User: The target is a redox-active protein from Desulfovibrio.

Target sequence: MDAHQETDRRIAEMVRACYWDRDINCARTTLYCMSRLFDLPLDPQLDRAAIGLNGAGRMGCQCGLLEGALLFLGIHASFLGKTEKEVCAVCGRYTAAFQKHFGGIDCRVLRPGGFQKSDPPHLCEGLTVEAVRLLHDFVAALR

Starting binder: VKLKLSEVERLRAETRAKAYERTYNYYANSGYGFTEEEIEELVEKYAEKYGEEYFYYMYYRRLQ

Folding the sequences together gives this model.
């Protein structure tokens, strides 16, 4: 198994465990996966802060896959020594890449059938695997 | 390699029970103000499929 395939397998396994074992949302899943992939331990308060970042408290707004990514990028890019303005620019570039890849940034846009309050849990598992991979590749290309 | 029949039966019961609990709480704790009748309808609609996915997750995890 090459390194590319191993990364895909690892991401899918982590996402699956986050949803089915831990039963947590997409923003928290993103943070967990990226913390493990880049060996960057994250403060438990960050995990708590991400609880409501699931489309703005499940309102179908900005996707938790993006919100979790922006939280991670803020920490990671700062760890690399980037200034606040440089961190913001990195986040803007990632948001553009996310929008290009998925066609939008809100849950209402990302879900093919739209966003319903009655939607079942874990509906976004496949999107989560894709988004974590996108973020991984973006972060891996940062300097 | 597969689990014993008795282990499979226990796992199905456990995952079914957890699926009903998690699905119920997902709607009850949503903040959307679903009535109990609405929650029961949604649980009836989705808990079985949730349980199937959860069972497969737990089953294959134990085989590894």
């Amino acid at each position: 198994m090459d390194a590319h395939q191993e990364t895909d397998r690892r991401i899918a396994e982590m996402v699956r465990a986050c949803y089915w074992d831990r039963d947590i949302n997409c923003a928290r899943t993103t943070l967990y996966c990226m913390s493990r992939l880049f060996d960057l331990p994250l403060d438990p308060q960050l995990d708590r802060a991400a609880i409501g970042l699931n489309g703005a408290g499940r309102m179908g707004c900005q996707c938790g896959l993006l919100e979790g990514a922006l939280l991670f990028l803020g920490i990671h890019a700062s760890f690399l020594g980037k200034t606040e303005k440089e961190v913001c620019a990195v986040c803007g570039r990632y948001t553009a890449a996310f929008q290009k890849h998925f066609g939008g940034i809100d849950c209402r846009v990302l879900r093919p059938g739209g966003f319903q309050k009655s939607d079942p849990p874990h509906l976004c598992e496949g999107l989560t695997v894709e988004a974590v991979r996108l973020l991984h590749d973006f972060v891996a290309a940062l300097r | 390699v597969k689990l014993k029949l008795s282990e499979v039966e226990r796992l199905r019961a456990e995952t079914r029970a957890k699926a009903y609990e998690r699905t119920y709480n997902y709607y009850a704790n949503s903040g959307y103000g679903f009535t109990e009748e609405e929650i029961e309808e949604l649980v009836e609609k989705y808990a079985e499929k949730y349980g199937e996915e959860y069972f497969y997750y737990m089953y294959y995890r134990r085989l590894q």

Advisor: All structures and binding effects here are predictions from modelled interfaces, not measurements.

User: What does Y46M do to the binder?

Advisor: It makes it far less likely to bind, by the model. Tyr46, in the binder's second helix, rests against the target's Pro120, and with methionine the binder cannot be placed reliably. Aromatic rings stack well on proline, which a flexible chain probably cannot imitate.

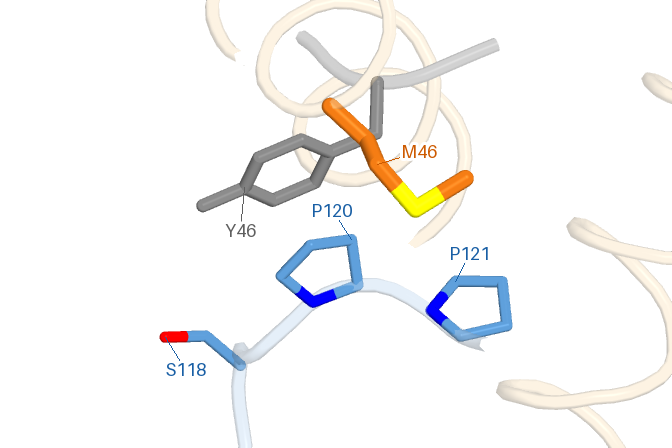
Y46M is laid onto the earlier pose, with the old side chain gray, the new one orange and target Ser118, Pro120 and Pro121 blue. Each close-up shows one of several predicted models, with close polar atoms joined by dashes; the discussion ignores those that don't recur across predictions.

User: And E40K?

Advisor: The predicted chance of binding is about the same. Neither glutamate nor lysine keeps any contact with the target from this second-helix position, which may be why reversing the charge matters little. Glu40 stays.

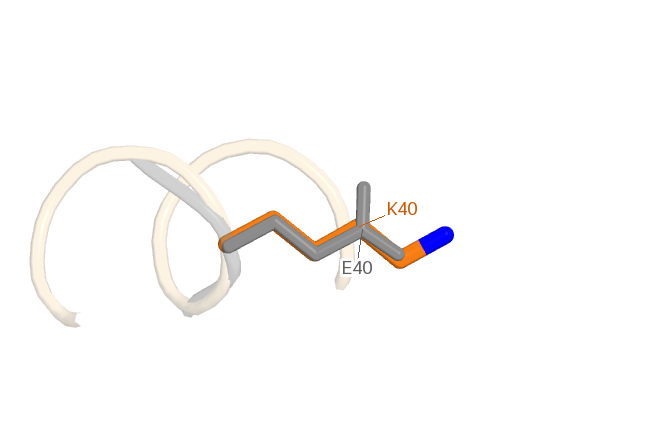
E40K is shown with no target residue near enough to draw.

User: What about Y26F?

Advisor: This mutant is about as likely to bind, by the model. Like Tyr26 in the first helix, phenylalanine lies against the target's Arg58, Pro120 and Pro121 and hydrogen-bonds to Arg58 through its own backbone. The hydroxyl seems dispensable, but the mutation is not kept.

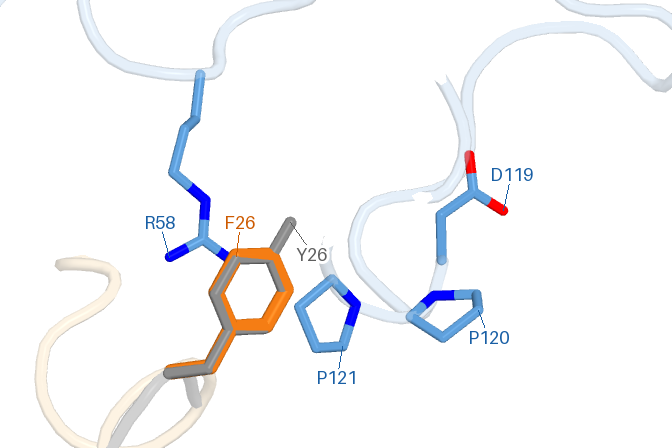
Y26F appears beside target Arg58, Asp119, Pro120 and Pro121.

User: How does Y27L fare?

Advisor: Binding becomes far less likely in the model. Tyr27, also in the first helix, touches the target's Ser118 and hydrogen-bonds to the backbone of Ser118 and Asp119. Leucine's side chain is shorter and cannot form such bonds, which may explain why the mutant has no dependable pose.

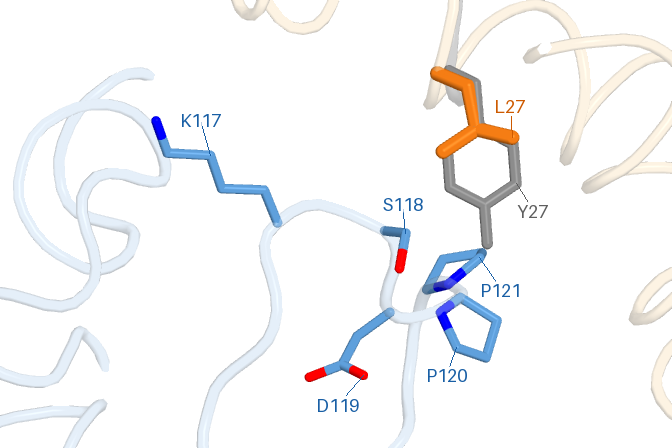
Y27L is shown with the target stretch from Lys117 to Pro121.

User: What happens with Y26T/Y46D?

Advisor: The model rates it far less likely to bind, and its placement is uncertain. Both rings that met the target's Pro120 give way to small polar groups, probably poor partners for proline. The blame cannot be divided between them.

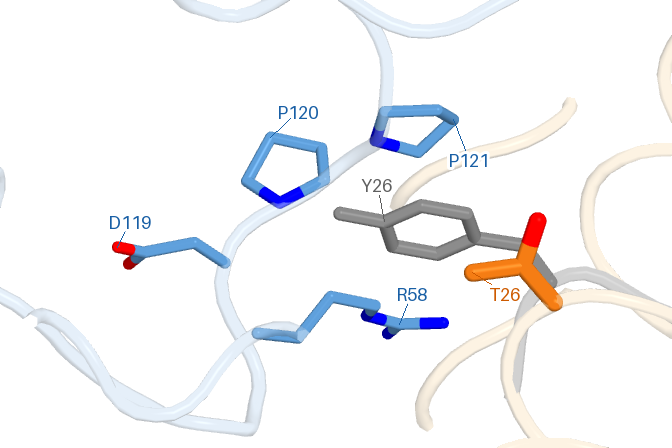
Y26T is laid onto the earlier pose near target Arg58, Asp119, Pro120 and Pro121.

User: And Y27Q?

Advisor: It is less likely to bind, by the model, and no clear pose emerges. Glutamine can form hydrogen bonds, but may lack the reach and rigidity that bring tyrosine's hydroxyl to the target backbone at Ser118 and Asp119.

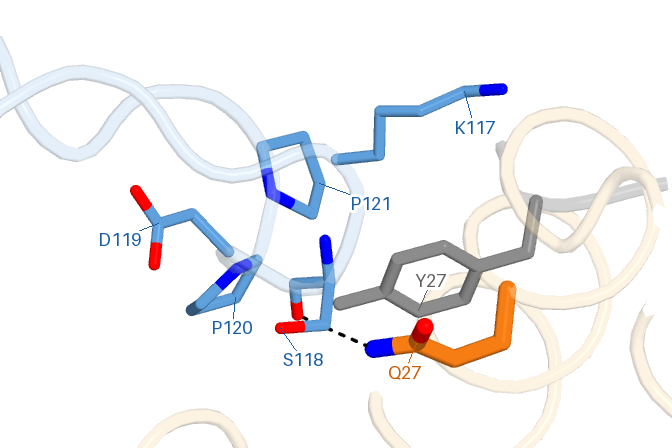
Y27Q is drawn with target residues Lys117 through Pro121.

User: What does Y26E do?

Advisor: It lowers the predicted likelihood of binding. Glutamate could in principle pair with the target's Arg58, but no trustworthy pose supports that. Since phenylalanine is tolerated here, the likely loss is the ring that covers Arg58 and the target's prolines.

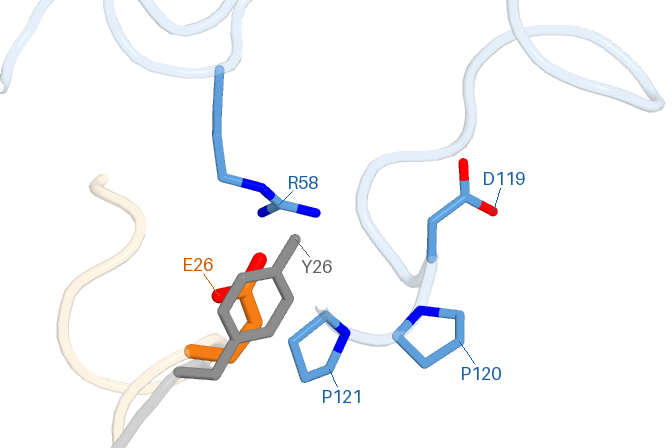
Y26E is shown alongside target Arg58, Asp119, Pro120 and Pro121.

User: How about S30A/K49Q?

Advisor: This mutant is more likely to bind, by the model, and replaces the starting binder as the working design. Loop residue 30 only grazes the target's Arg58, as serine or alanine, and residue 49 in the second helix has no lasting contact either way. The contacts neither explain the gain nor show which mutation supplies it.

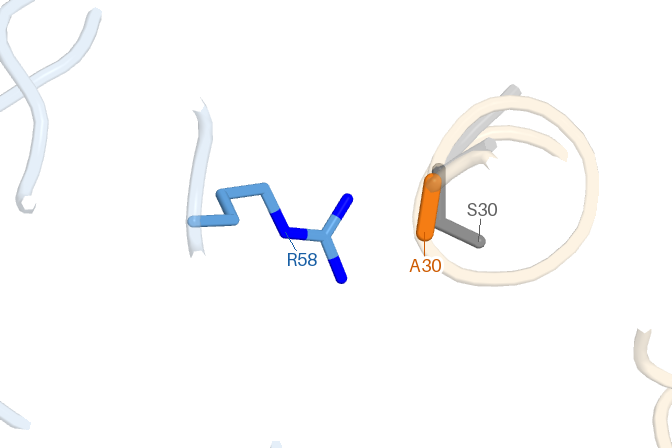
S30A appears with target Arg58.

User: What does G31P do?

Advisor: It makes binding more likely in the model. Gly31 has no stable target contact, whereas proline sits against the target's Arg58 and Met59. Proline adds nonpolar surface and restricts the loop's backbone, and either could help. Elsewhere, binder Tyr32 stops leaning on Arg58, and binder Tyr50 recovers a hydrogen bond to target His122 seen in the starting design. Pro31 joins the working design.

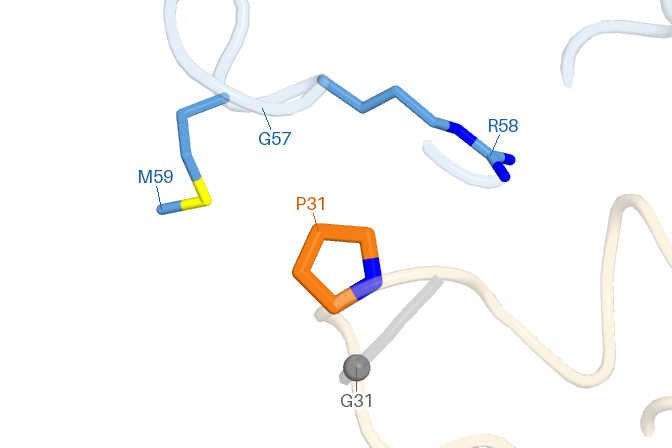
G31P is shown with target Gly57, Arg58 and Met59.

User: And Y46L?

Advisor: By the model, the mutant is far less likely to bind, and it finds no settled position. Leucine, like methionine, fails to replace the ring against the target's Pro120, so hydrophobicity alone seems insufficient.

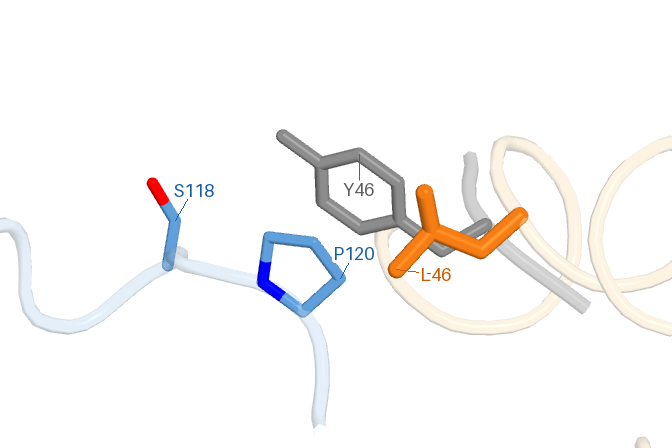
Y46L is drawn near target Ser118 and Pro120.

User: What comes of R22H/Y27N?

Advisor: Binding is predicted to be far less likely. Arg22, in the first helix, hydrogen-bonds to the target backbone at Trp20 and Asp21 and forms a salt bridge with Asp23, while binder Tyr27 holds the target's Ser118 and Asp119. The shorter replacements leave no reliable pose. Other Tyr27 mutations hurt on their own, so the cost of R22H is unknown.

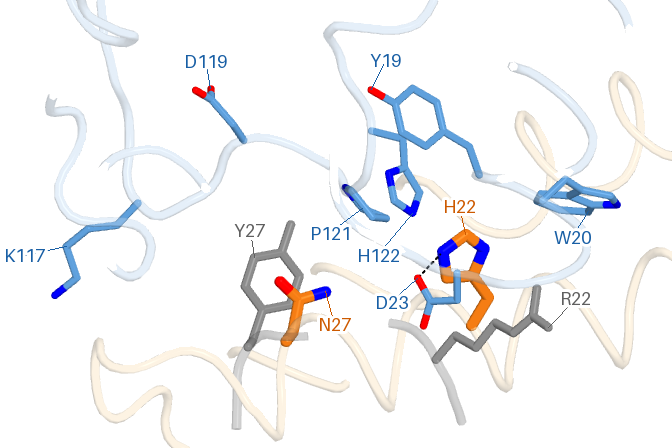
R22H/Y27N appears with target Tyr19, Trp20, Asp23, Lys117, Asp119, Pro121 and His122.

User: What about Y26W/F34W?

Advisor: The modelled likelihood of binding is essentially unchanged. Trp26 keeps the tyrosine's contacts and adds a hydrogen bond to the backbone of target Asp119, while Trp34 in the loop meets target Lys117 as phenylalanine does. However, binder Tyr27 no longer rests on Asp119, and binder Tyr50 loses its bond to His122. Gains and losses may cancel, and neither mutation is kept.

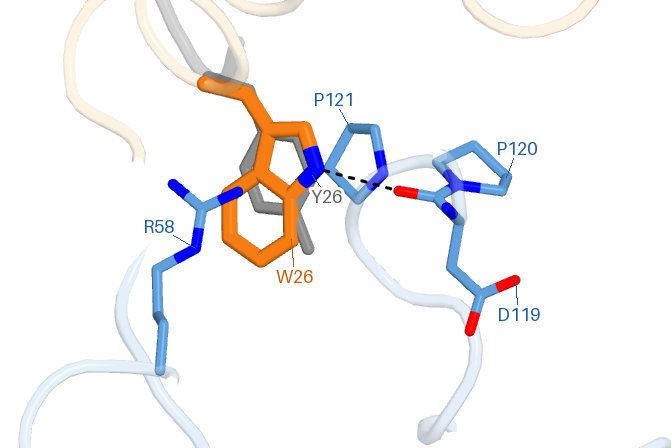
Y26W is shown with target Arg58, Asp119, Pro120 and Pro121.

User: How does Y57V fare?

Advisor: It is far more likely to bind, by the model, and becomes the working design. Tyr57, in the second helix, lies across Arg16, Ala17, Trp20 and Asp21 of a target helix, while valine touches only Arg16 and Trp20.

Binder Tyr50 now hydrogen-bonds to the target's Tyr19 backbone and Asp23 instead of His122, and binder Tyr54 reaches Asp21. The binder also gives up Arg22's salt bridge to Asp23 and Tyr27's packing against Asp119. The smaller side chain plausibly lets its neighbours settle better against the target helix.

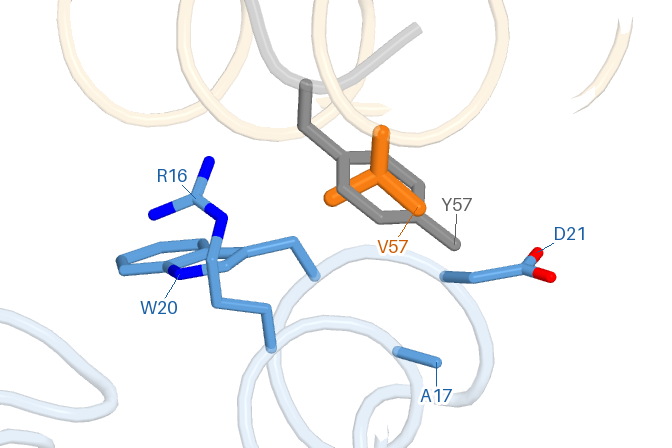
Y57V is drawn with target Arg16, Ala17, Trp20 and Asp21.

User: And V57Y/R61K?

Advisor: That makes binding far less likely in the model. Tyr57 resumes its old contacts, and the new ones made by binder Tyr50 and Tyr54 disappear. Further along the second helix, Lys61 preserves arginine's salt bridge to target Asp21. Given the effect of Y57V alone, the returning tyrosine is the likelier cause.

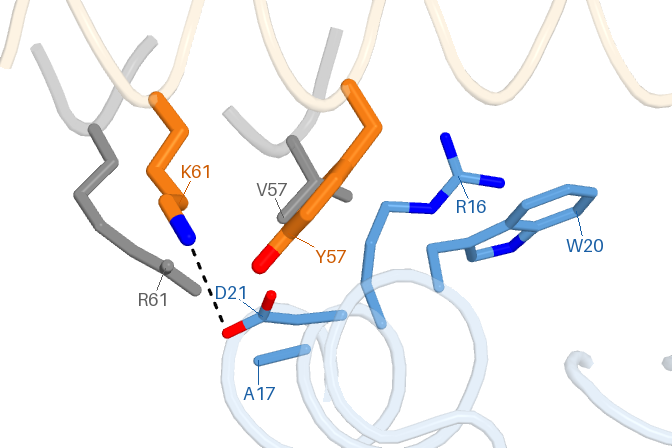
V57Y/R61K appears beside target Arg16, Ala17, Trp20 and Asp21.

User: What does Y32D do?

Advisor: The model finds this mutant less likely to bind. Tyr32 in the binder's loop touches the target's Lys117 and hydrogen-bonds to the backbone of Arg58, bridging separate target loops. Aspartate keeps the Lys117 contact but loses the bond, presumably for lack of reach.

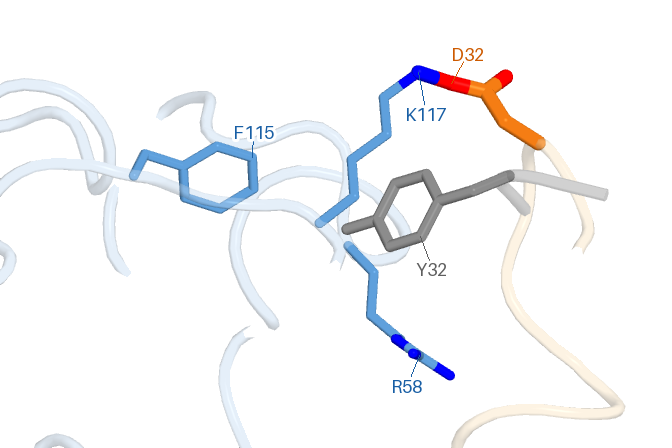
Y32D is shown with target Arg58, Phe115 and Lys117.

User: And Y32T?

Advisor: Binding is again predicted to be less likely. Threonine still meets the target's Lys117, but its hydroxyl sits close to the main chain and makes no bond to Arg58. A neutral residue also suffering suggests that length matters more than charge here.

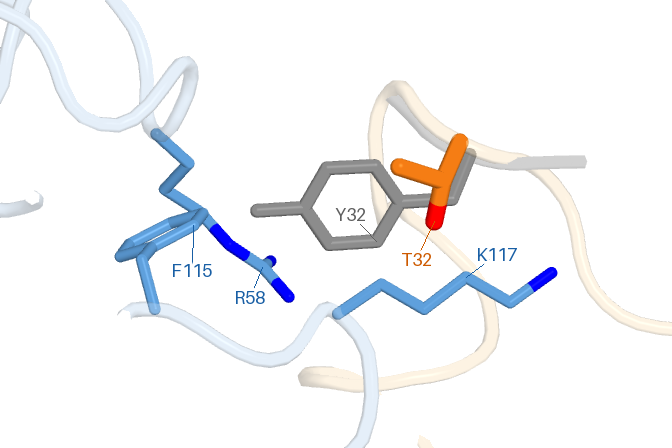
Y32T is drawn near target Arg58, Phe115 and Lys117.

User: What happens with A30G/R61K?

Advisor: It is less likely to bind, by the model. Gly30, like alanine, only brushes the target's Arg58, while Lys61 pairs with target Glu13 instead of Asp21. Binder Tyr50 loses its bond to Tyr19 and binder Tyr54 leaves Trp20, although binder Tyr27 and Tyr32 gain contact with Asp119 and Met59, respectively. A looser loop or the shifted salt bridge could be responsible, as neither mutation is tested alone.

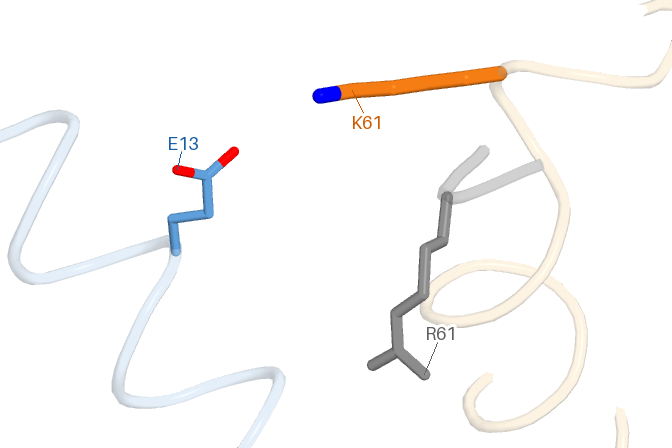
R61K is shown near target Glu13, with the old binder laid onto the new pose.

User: How about L42F?

Advisor: The predicted likelihood of binding falls sharply. Both side chains touch the target's Ser118 from the second helix, but binder Tyr50 loses its bond to the backbone of target Tyr19. The bulkier ring may nudge the helix out of place, though the local contact alone does not explain the drop.

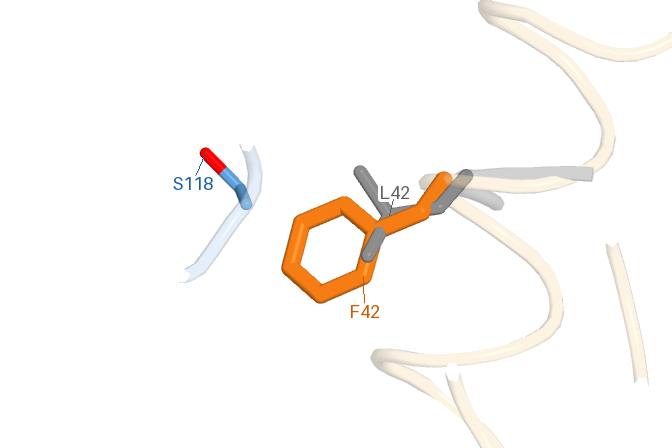
L42F appears with target Ser118.

User: What does Y32A do?

Advisor: It leaves the binder far less likely to bind, by the model. Alanine still touches the target's Lys117, but the bond to Arg58 goes, as does binder Tyr50's bond to Tyr19. It fares worse than aspartate or threonine, perhaps because it fills even less of the tyrosine's space.

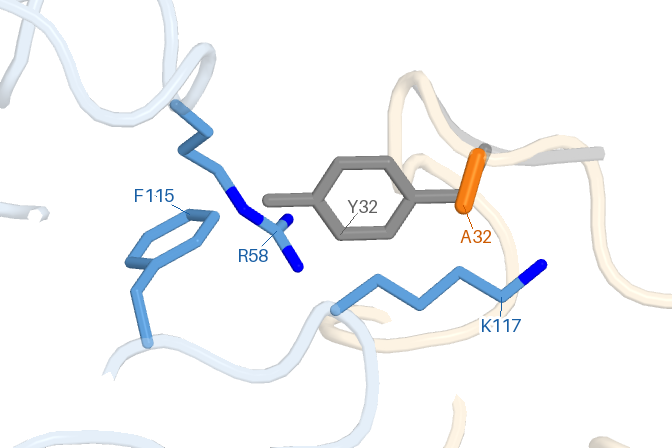
Y32A is shown beside target Arg58, Phe115 and Lys117.

User: Which design is best overall?

Advisor: The working design carrying S30A/G31P/K49Q/Y57V, which by the model is far more likely to bind than the starting binder and has a confidently predicted interface.

Final binder: VKLKLSEVERLRAETRAKAYERTYNYYANAPYGFTEEEIEELVEKYAEQYGEEYFYVMYYRRLQ

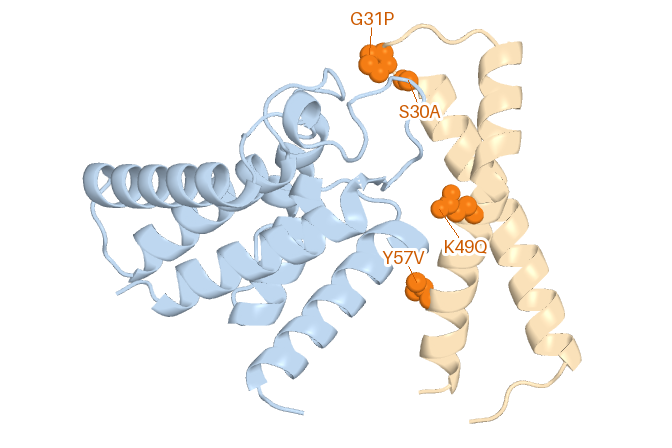
The whole final complex shows the target in pale blue, the binder in pale orange and the side chains changed from the start as orange spheres.

User: What does this target want from a binder?

Advisor: Against the target's loops, the predictions favor aromatic binder residues: a ring at 26 for Arg58, Pro120 and Pro121, Tyr46 for Pro120, and tyrosines at 27 and 32 that reach the target's backbone. They also favor proline at 31, beside target Arg58 and Met59, and Ala30 with Gln49 as a pair.

Against the target's helix, they favor compact valine at 57, with binder Tyr50 and Tyr54 gathered around target Trp20. Binder Arg22 bonds to that helix's backbone, and binder Glu53 and Arg61 pair with target Arg16 and Asp21, though no mutant isolates their worth.

The predictions argue against replacing the rings at 26, 27, 32 and 46 with aliphatic or small polar side chains, and against bulky rings at 42 and 57, where overall fit appears to matter more than side-chain size.